Designing a minibinder against a putative pyridoxamine 5'-phosphate oxidase domain

The target is a pyridoxamine 5'-phosphate oxidase putative domain-containing protein from Sphaerotilaceae.

Target sequence: MPRLPTDWTAHLESGVSHRLGGSHADGQPEICRGLAAQALPDGRVEVLLAANVADRLLDAVRENGRIAYVAAQPGSHRTLHVKGLDAEVFATTPAHGQLFERCRERFIARVEPYGFSRASIMAIWYDLDVHCLTGIRFTPCGAWDQTPGPGAGQAVELLR

Starting binder sequence: MEDLDEDLVLISRVTYIDLEGGRLRIREIVHRERGPLVVAIIYDDGRVRVENPNPKPRLVRVRDYRIKDDVPEELVRLVRRFLGE

Structure prediction before any mutation:
């Protein structure tokens, strides 16, 4: 099962902005904010999101299993792009709630030094209905370092 | 992060996200005080979608728009109009 290198799996939980993208059969794109991510021991990536604002993306995933995912660090702009072809929607567990909380706290820590209070960050990014937490899980089929600069778009070699 | 002006900050930039239906660029721009998270999604054909996906989704207008750099002044003005400024 292909897997992300260890430094990129650490990146997923390091306090990043998460984005998911999908496409309907007619090619129309959908973009949705993710809230947390992790790599599983078997190499699959899980991304958590609020289902109540993601219904069109979730529908596209259920229809075709295609997913694009981006994780970008505020400040450094270090960015990973990952694609999957076997994406499935799944129901979260209490452990996923803990993952969300860890990812949130790390994001807060990355953003506070740039002049945001915790209260502002909570209001801007985390005024959410966490009862709608759901997940997308997929095997990485390709990955790229999208950090802005001359090397943007370089492929990340997946481990076997 | 990058200050775009007194009140707007570029939180993240994505060179592109490659979808089956096209390639997109993403800019996350935030108003320091008023707060809605604003995302500009820039299509390969130059269209721009501006939205506040959190906490309440809103309908956003997709516009044709020339992008001459990562965060052009035209995009900043679009974000300000979206915020009601």
């Amino acid at each position: 099962m292909p897997r992300l290198p260890t430094d990129w799996t650490a990146h997923l939980e390091s306090g990043v902005s998460h984005r998911l993208g999908g496409s309907h059969a007619d090619g129309q794109p959908e973009i949705c904010r993710g809230l947390a991510a992790q790599a599983l021991p078997d190499g699959r990536v899980e991304v958590l999101l609020a289902a109540n604002v993601a219904d069109r993306l979730l529908d596209a995933v259920r229809e075709n299993g295609r997913i694009a995912y981006v994780a970008a660090q505020p400040g450094s702009h270090r960015t990973l792009h990952v694609k999957g072809l076997d994406a499935e929607v799944f129901a979260t567990t209490p452990a996923h709630g803990q993952l969300f909380e860890r990812c949130r706290e790390r994001f807060i820590a990355r953003v506070e030094p740039y002049g945001f209070s915790r209260a502002s960050i909570m209001a801007i990014w985390y005024d959410l209905d966490v009862h709608c937490l759901t997940g997308i899980r997929f095997t990485p089929c390709g990955a790229w370092d999208q950090t802005p600069g001359p090397g943007a778009g370089q492929a990340v070699e997946l481990l076997r | 992060m990058e200050d775009l002006d007194e009140d707007l900050v570029l939180i993240s930039r994505v060179t592109y996200i490659d979808l089956e239906g096209g390639r997109l660029r993403i800019r996350e721009i935030v108003h320091r005080e008023r707060g809605p998270l604003v995302v500009a999604i820039i299509y390969d054909d130059g269209r721009v979608r501006v939205e506040n996906p959190n906490p309440k989704p809103r309908l956003v207008r997709v516009r044709d728009y020339r992008i001459k750099d990562d965060v052009p002044e035209e995009l900043v003005r679009l974000v300000r109009r979206f915020l009601g400024e």

All structures and binding outcomes described here are predicted by computation, and none has been measured.

Design 1. Glu20Ala shortens a binder loop residue that lies against target Arg66 and forms a salt bridge with it. Predicted binding is essentially unchanged, so the starting binder remains the reference, the best design so far and the one on which the next is built. Ala20 only grazes target Ser23 and Arg66, while binder Tyr16 gains contact with target His81. The salt bridge seems dispensable, perhaps because water competes well for both charges.

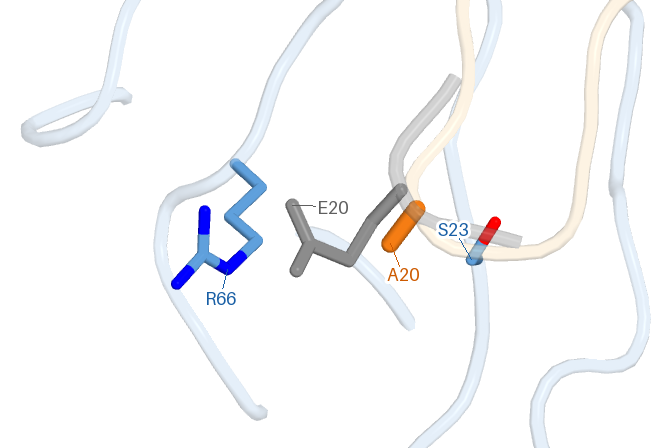
Glu20Ala beside target Ser23 and Arg66, with the old side chain gray, the new one orange and target residues blue. In every panel, a dashed line is a polar contact in that particular model; only those that persist from model to model count as bonds in the text.

Design 2. Met1Lys and Val9Phe alter binder loop residues that both touch target Phe116. Met1 also contacts target Tyr114 and makes a backbone-to-backbone hydrogen bond with target Gly75. The pair comes out far behind in the prediction and is discarded. No reliable binding pose emerges. A charged lysine may suit this aromatic patch poorly, or phenylalanine may crowd it, but the effects cannot be separated.

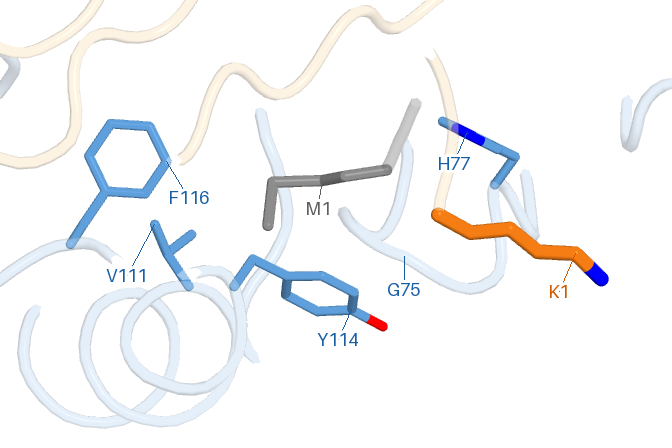
Met1Lys overlaid on the reference pose, with target Gly75, His77, Val111, Tyr114 and Phe116.

Design 3. Arg32Leu replaces a binder loop arginine that hydrogen-bonds to the backbone of target Tyr114. Predicted binding is sharply reduced, and the arginine stays. The binder can no longer be placed on the target with confidence. Leucine is shorter and its side chain cannot donate a hydrogen bond, which suggests that a long polar group matters here.

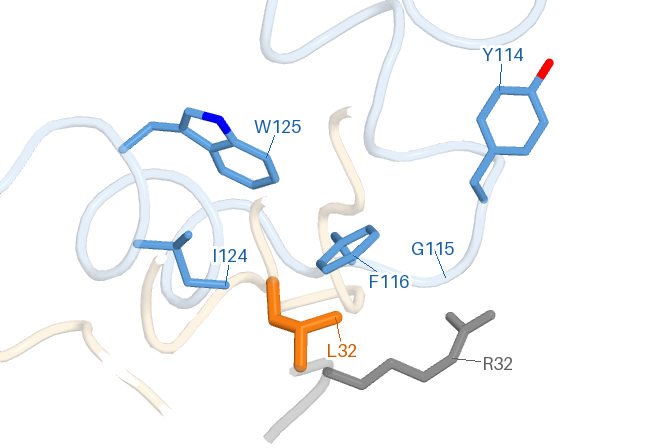
Arg32Leu overlaid on the reference pose, with target Tyr114, Gly115, Phe116, Ile124 and Trp125.

Design 4. Arg13Tyr changes a binder loop residue resting on target His77 and Pro148, and Tyr16Thr changes a first-strand residue touching target Gln146. This design is predicted to bind much more weakly and is set aside. Its pose is too uncertain to show new contacts. The cause could be the stiff ring added at position 13, the ring removed at 16, or both.

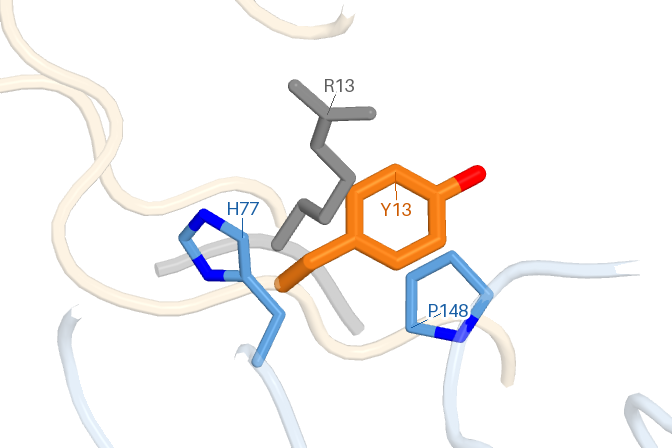
Arg13Tyr with target His77 and Pro148.

Design 5. Asp18Arg reverses a charge on the binder's first strand, where the backbone hydrogen-bonds to target His81 and Lys83. Val39Thr adds polarity to a third-strand residue touching target Arg19. The design falls far behind in the prediction, and neither substitution is kept. No dependable pose is found. Arginine may be repelled near target Lys83, though the threonine could also be responsible.

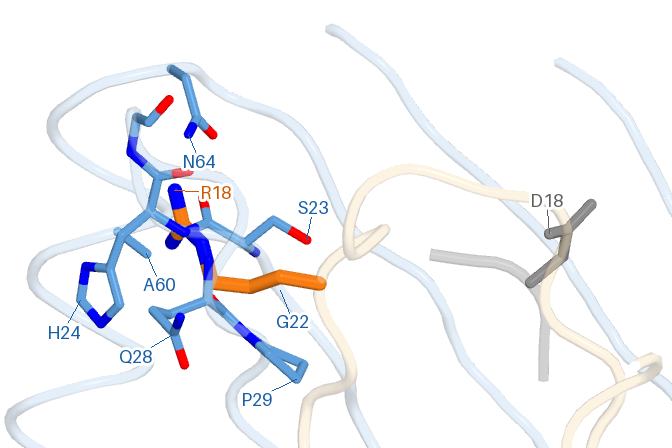
Asp18Arg overlaid on the reference pose, with target residues including Gly22, Ser23, Gln28 and Pro29.

Design 6. Arg58Gly removes a binder loop side chain that has no consistent contact with the target. Predicted binding is greatly improved, and this becomes the reference. Gly58 has no consistent contact either, but binder Ile17 now reaches target Leu20 and Ile31, and binder Thr15 replaces its neighbor Val14 against target Val70. The effect is presumably indirect. Glycine allows backbone angles that other residues disfavor, which may let the binder seat its first strand better.

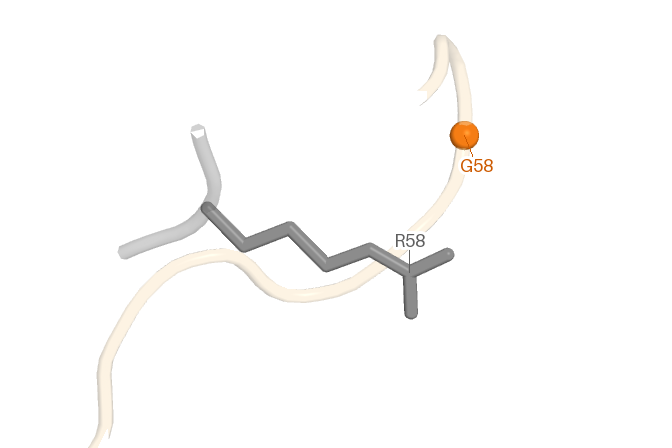
Arg58Gly with the previous binder overlaid on the new pose and no target residue near enough to draw.

Design 7. Arg23Leu makes a residue on the binder's second strand hydrophobic, where the arginine has no lasting target contact. The design is predicted to bind more weakly and is dropped. Leucine finds no steady partner either. Binder Ile17 loses target Leu20, binder Arg13 loses target His77, and target Val70 passes from binder Thr15 back to Val14. The substitution seems to partly undo the seating seen in design 6, although the contacts do not show how.

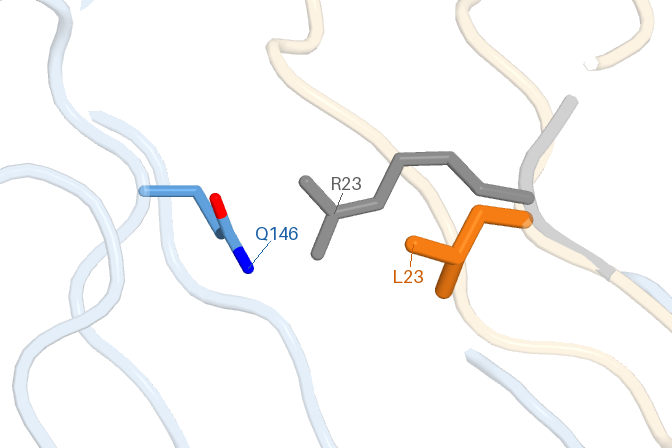
Arg23Leu with target Gln146.

Design 8. Ile11Thr alters a binder loop residue lying against target Trp125, while Arg49Asn alters a fourth-strand residue without regular target contact. Predicted binding is greatly reduced, so the reference stands. Thr11 still meets Trp125, but binder Val30 no longer does. Binder Met1 loses target Tyr114 and binder Glu28 loses its hydrogen bond to target Ser17, although binder Pro36 gains target Ile124. A smaller, more polar residue plausibly loosens this hydrophobic cluster, but Arg49Asn may contribute.

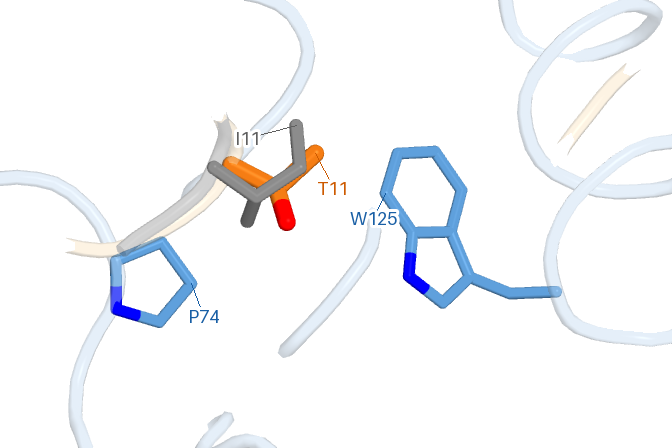
Ile11Thr with target Pro74 and Trp125.

Design 9. Met1Gln and Ile17Val change two well-packed binder residues. Met1 touches target Pro74, Val111, Tyr114 and Phe116, and first-strand Ile17 touches target Leu20, Ile31, Ala68 and Val70. In the prediction the pair comes out far behind and is not kept. Gln1 retains only Tyr114, while Val17 loses the isoleucine's packing and makes a backbone hydrogen bond to target His81. Binder Asp18 loses its own bond to His81, and binder Tyr16 now meets target Gly21 and Ile31. The strand appears to have slipped, and lost hydrophobic packing at either site could explain the result.

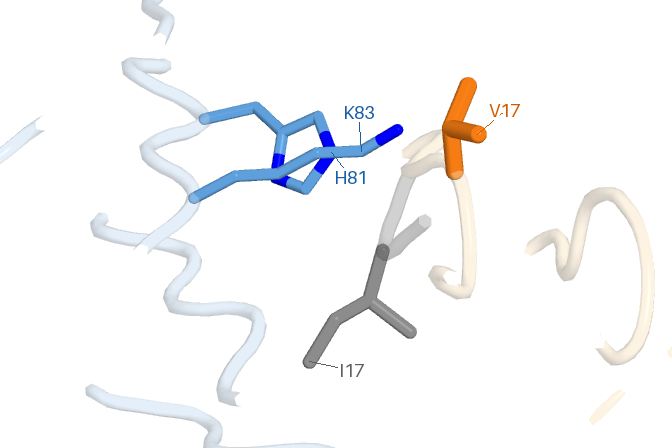
Ile17Val with the previous binder overlaid on the new pose, beside target His81 and Lys83.

Design 10. Thr15Tyr and Glu28Tyr put large rings on the binder's first and second strands. Thr15 touches target Val70, while Glu28 hydrogen-bonds to target Ser17 and forms a salt bridge with target Arg19. Much weaker binding is predicted, and both are discarded. The binder has no trustworthy placement. Losing the charge pair and crowding the interface are both plausible causes.

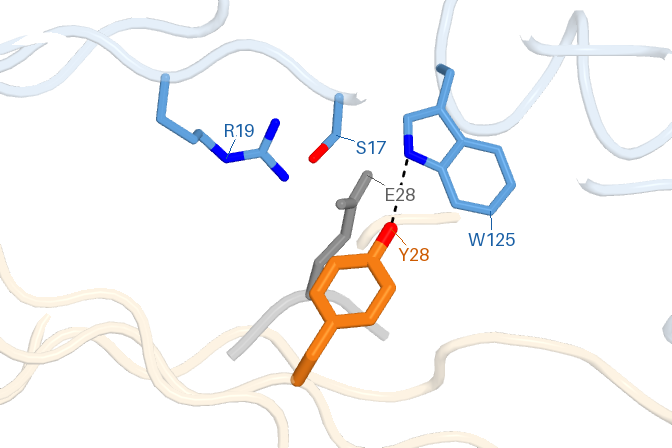
Glu28Tyr with target Ser17, Arg19 and Trp125.

Design 11. Lys56Tyr replaces a binder loop lysine that forms a salt bridge with target Asp127. Predicted binding is strongly reduced, so the lysine stays. Tyr56 only brushes Asp127, and binder Met1 loses target Phe116. Because this substitution comes alone, it points to the charge pair as valuable, though the ring's bulk may also hurt. Compare design 1: salt bridges on the same interface need not matter equally.

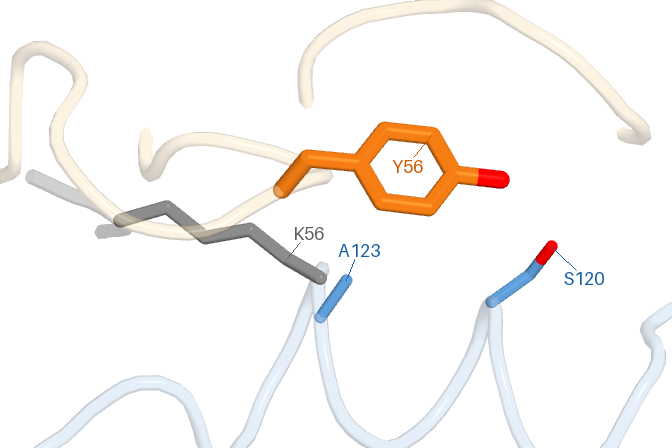
Lys56Tyr with the previous binder overlaid on the new pose, beside target Ser120 and Ala123.

Design 12. Pro36Leu and Ile42Trp both lie on the binder's third strand, where Pro36 grazes target Ile124 and Ile42 has no consistent target contact. The pair comes out ahead in the prediction and joins Gly58 in the reference. Leu36 still only grazes Ile124, and Trp42 has no steady partner on the target. Elsewhere, binder Ile11 gains target Phe116, binder Arg32 hydrogen-bonds to the backbone of target Gly115, and binder Val14 replaces Thr15 against target Val70. Proline lacks the backbone NH used in strand pairing, so replacing it may steady the sheet, but neither substitution can be credited alone.

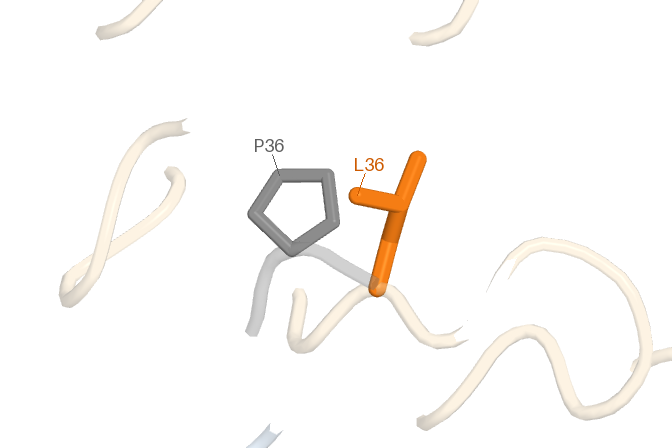
Pro36Leu, with no target residue near enough to draw.

Design 13. Ser12Gln lengthens a binder loop residue that skims target Ser17, Ala72 and His77. Ile26Val shortens a second-strand residue in light contact with target Arg19 and Ile31. Predicted binding is about the same, and the reference is retained. Gln12 settles against Ala72 and Val26 against Arg19, while binder Ile11 loses target Phe116 and binder Lys56 loses a hydrogen bond to the backbone of target Ala123. The gains and losses may cancel.

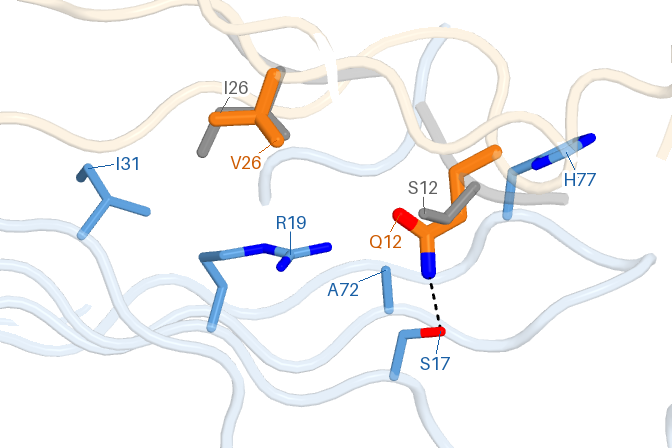
Ser12Gln and Ile26Val with target Ser17, Arg19, Ile31, Ala72 and His77.

Design 14. Ser12Gln again replaces the loosely engaged loop serine, now with Tyr43Glu, at a binder third-strand residue resting on target Pro29. This combination is predicted to bind far more weakly and is dropped. Gln12 hydrogen-bonds to the backbone of target Ala72 and touches target Pro74, but Glu43 has no lasting target contact. Binder Trp42 and Arg49 take up contact with Pro29, while binder Ile17 loses target Ile31. Since Gln12 is tolerated in design 13, the likelier cause is the glutamate, whose charge is a poor match for a nonpolar proline ring.

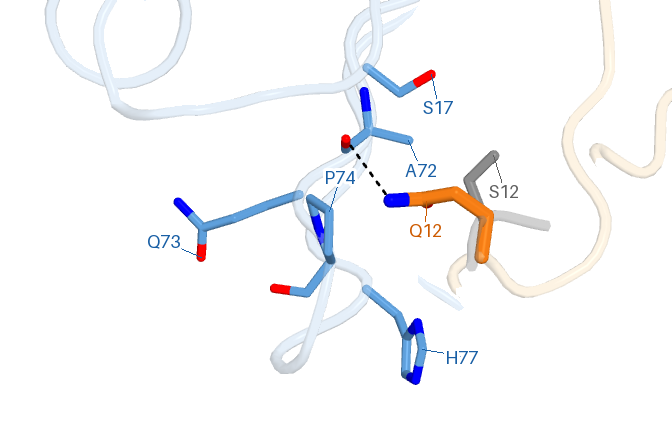
Ser12Gln with target Ser17, Ala72, Gln73, Pro74 and His77.

Design 15. Ser12Gln and Arg13Pro change adjacent binder loop residues. The serine skims target Ser17, Ala72 and His77, and the arginine lies against target His77 and Pro148. The design is predicted to bind more tightly and becomes the reference. Gln12 hydrogen-bonds to target Ser17 and the Ala72 backbone and rests on target Pro74 and His77, while Pro13 keeps the arginine's partners. Binder Ile11 gains target Val111 as binder Met1 loses it, and binder Glu28 gives up Ser17 but lies against target Arg19. Proline may stiffen the loop in a shape that positions the glutamine, though it is not tested alone.

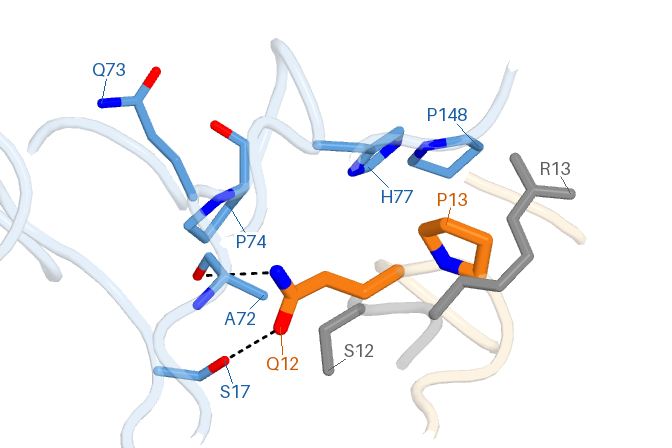
Ser12Gln and Arg13Pro with target Ser17, Ala72, Gln73, Pro74, His77 and Pro148.

Design 16. Tyr16Phe removes the hydroxyl from a binder first-strand residue that lightly touches target Val70, His81 and Gln146. The design comes out about level in the prediction, and tyrosine is kept. Phe16 still grazes Val70 and His81, while binder Arg32 loses contact with target Phe116. The hydroxyl appears to contribute little.

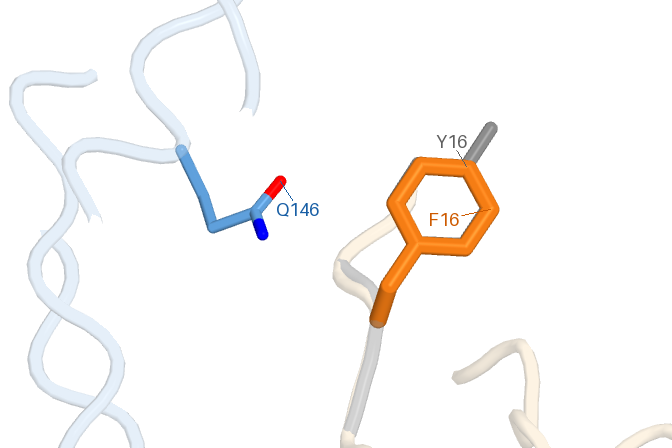
Tyr16Phe with target Gln146.

Design 17. Leu24Val trims a binder second-strand residue touching target Ile31, and Tyr43Ile replaces the third-strand ring on target Pro29. Predicted binding is effectively unchanged, so neither is carried forward. Val24 barely reaches Ile31, but Ile43 maintains the contact with Pro29. Binder Ile17 also loses Ile31, and binder Asn54 loses its hydrogen bond to target Arg33, at no evident cost. Read alongside design 14, this suggests that position 43 needs nonpolar surface more than an aromatic ring.

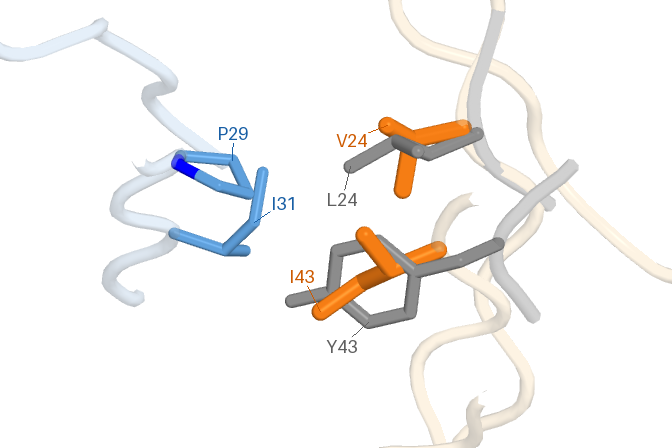
Tyr43Ile and Leu24Val with target Pro29 and Ile31.

The best design overall is design 15, which carries Ser12Gln, Arg13Pro, Pro36Leu, Ile42Trp and Arg58Gly. It comes out far ahead of the starting binder in the prediction, with a confidently modelled interface.

Final binder sequence: MEDLDEDLVLIQPVTYIDLEGGRLRIREIVHRERGLLVVAIWYDDGRVRVENPNPKPGLVRVRDYRIKDDVPEELVRLVRRFLGE

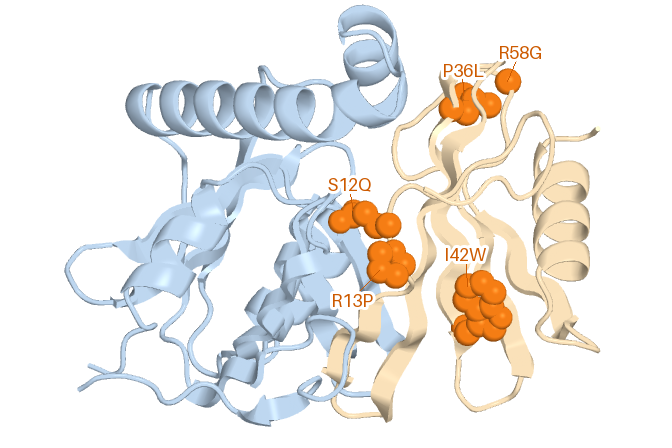
The final complex, with the target pale blue, the binder pale orange and side chains that differ from the start as orange spheres.

The predictions favor a binder that covers the target's nonpolar patches with hydrophobic side chains. Binder Met1, Ile11, Val30 and Leu37 cover the patch formed by target Val111, Tyr114, Phe116, Ile124 and Trp125. Binder Ile17 sits among target Leu20, Ile31, Ala68 and Val70, while binder Leu19, Leu24, Ile26, Ile41 and Tyr43 extend the packing around target Pro29 and Ile31. Smaller hydrophobic residues are tolerated at binder positions 24, 26 and 43 in the combinations tried.

Around this packing, the predictions favor lysine at binder position 56 opposite target Asp127, arginine at 32, and glutamine at 12 with proline at 13 beside target Ser17, Ala72 and His77. The best design also keeps binder Glu28 paired with target Arg19, and the backbone of binder Asp18 bonded to target His81 and Lys83. Binder residues with little direct contact matter too: Gly58, Arg23 and the combination of Leu36 with Trp42 are all favored.

The clearest substitutions to avoid are Arg32Leu, Lys56Tyr and, less severely, Arg23Leu, since each reduces predicted binding by itself. The predictions also disfavor designs with polar replacements at binder positions 1 or 11, valine at 17, arginine at 18, glutamate at 43, or new aromatic rings at 9, 13, 15 or 28. Each of these is tested only alongside another substitution, so its individual cost remains uncertain.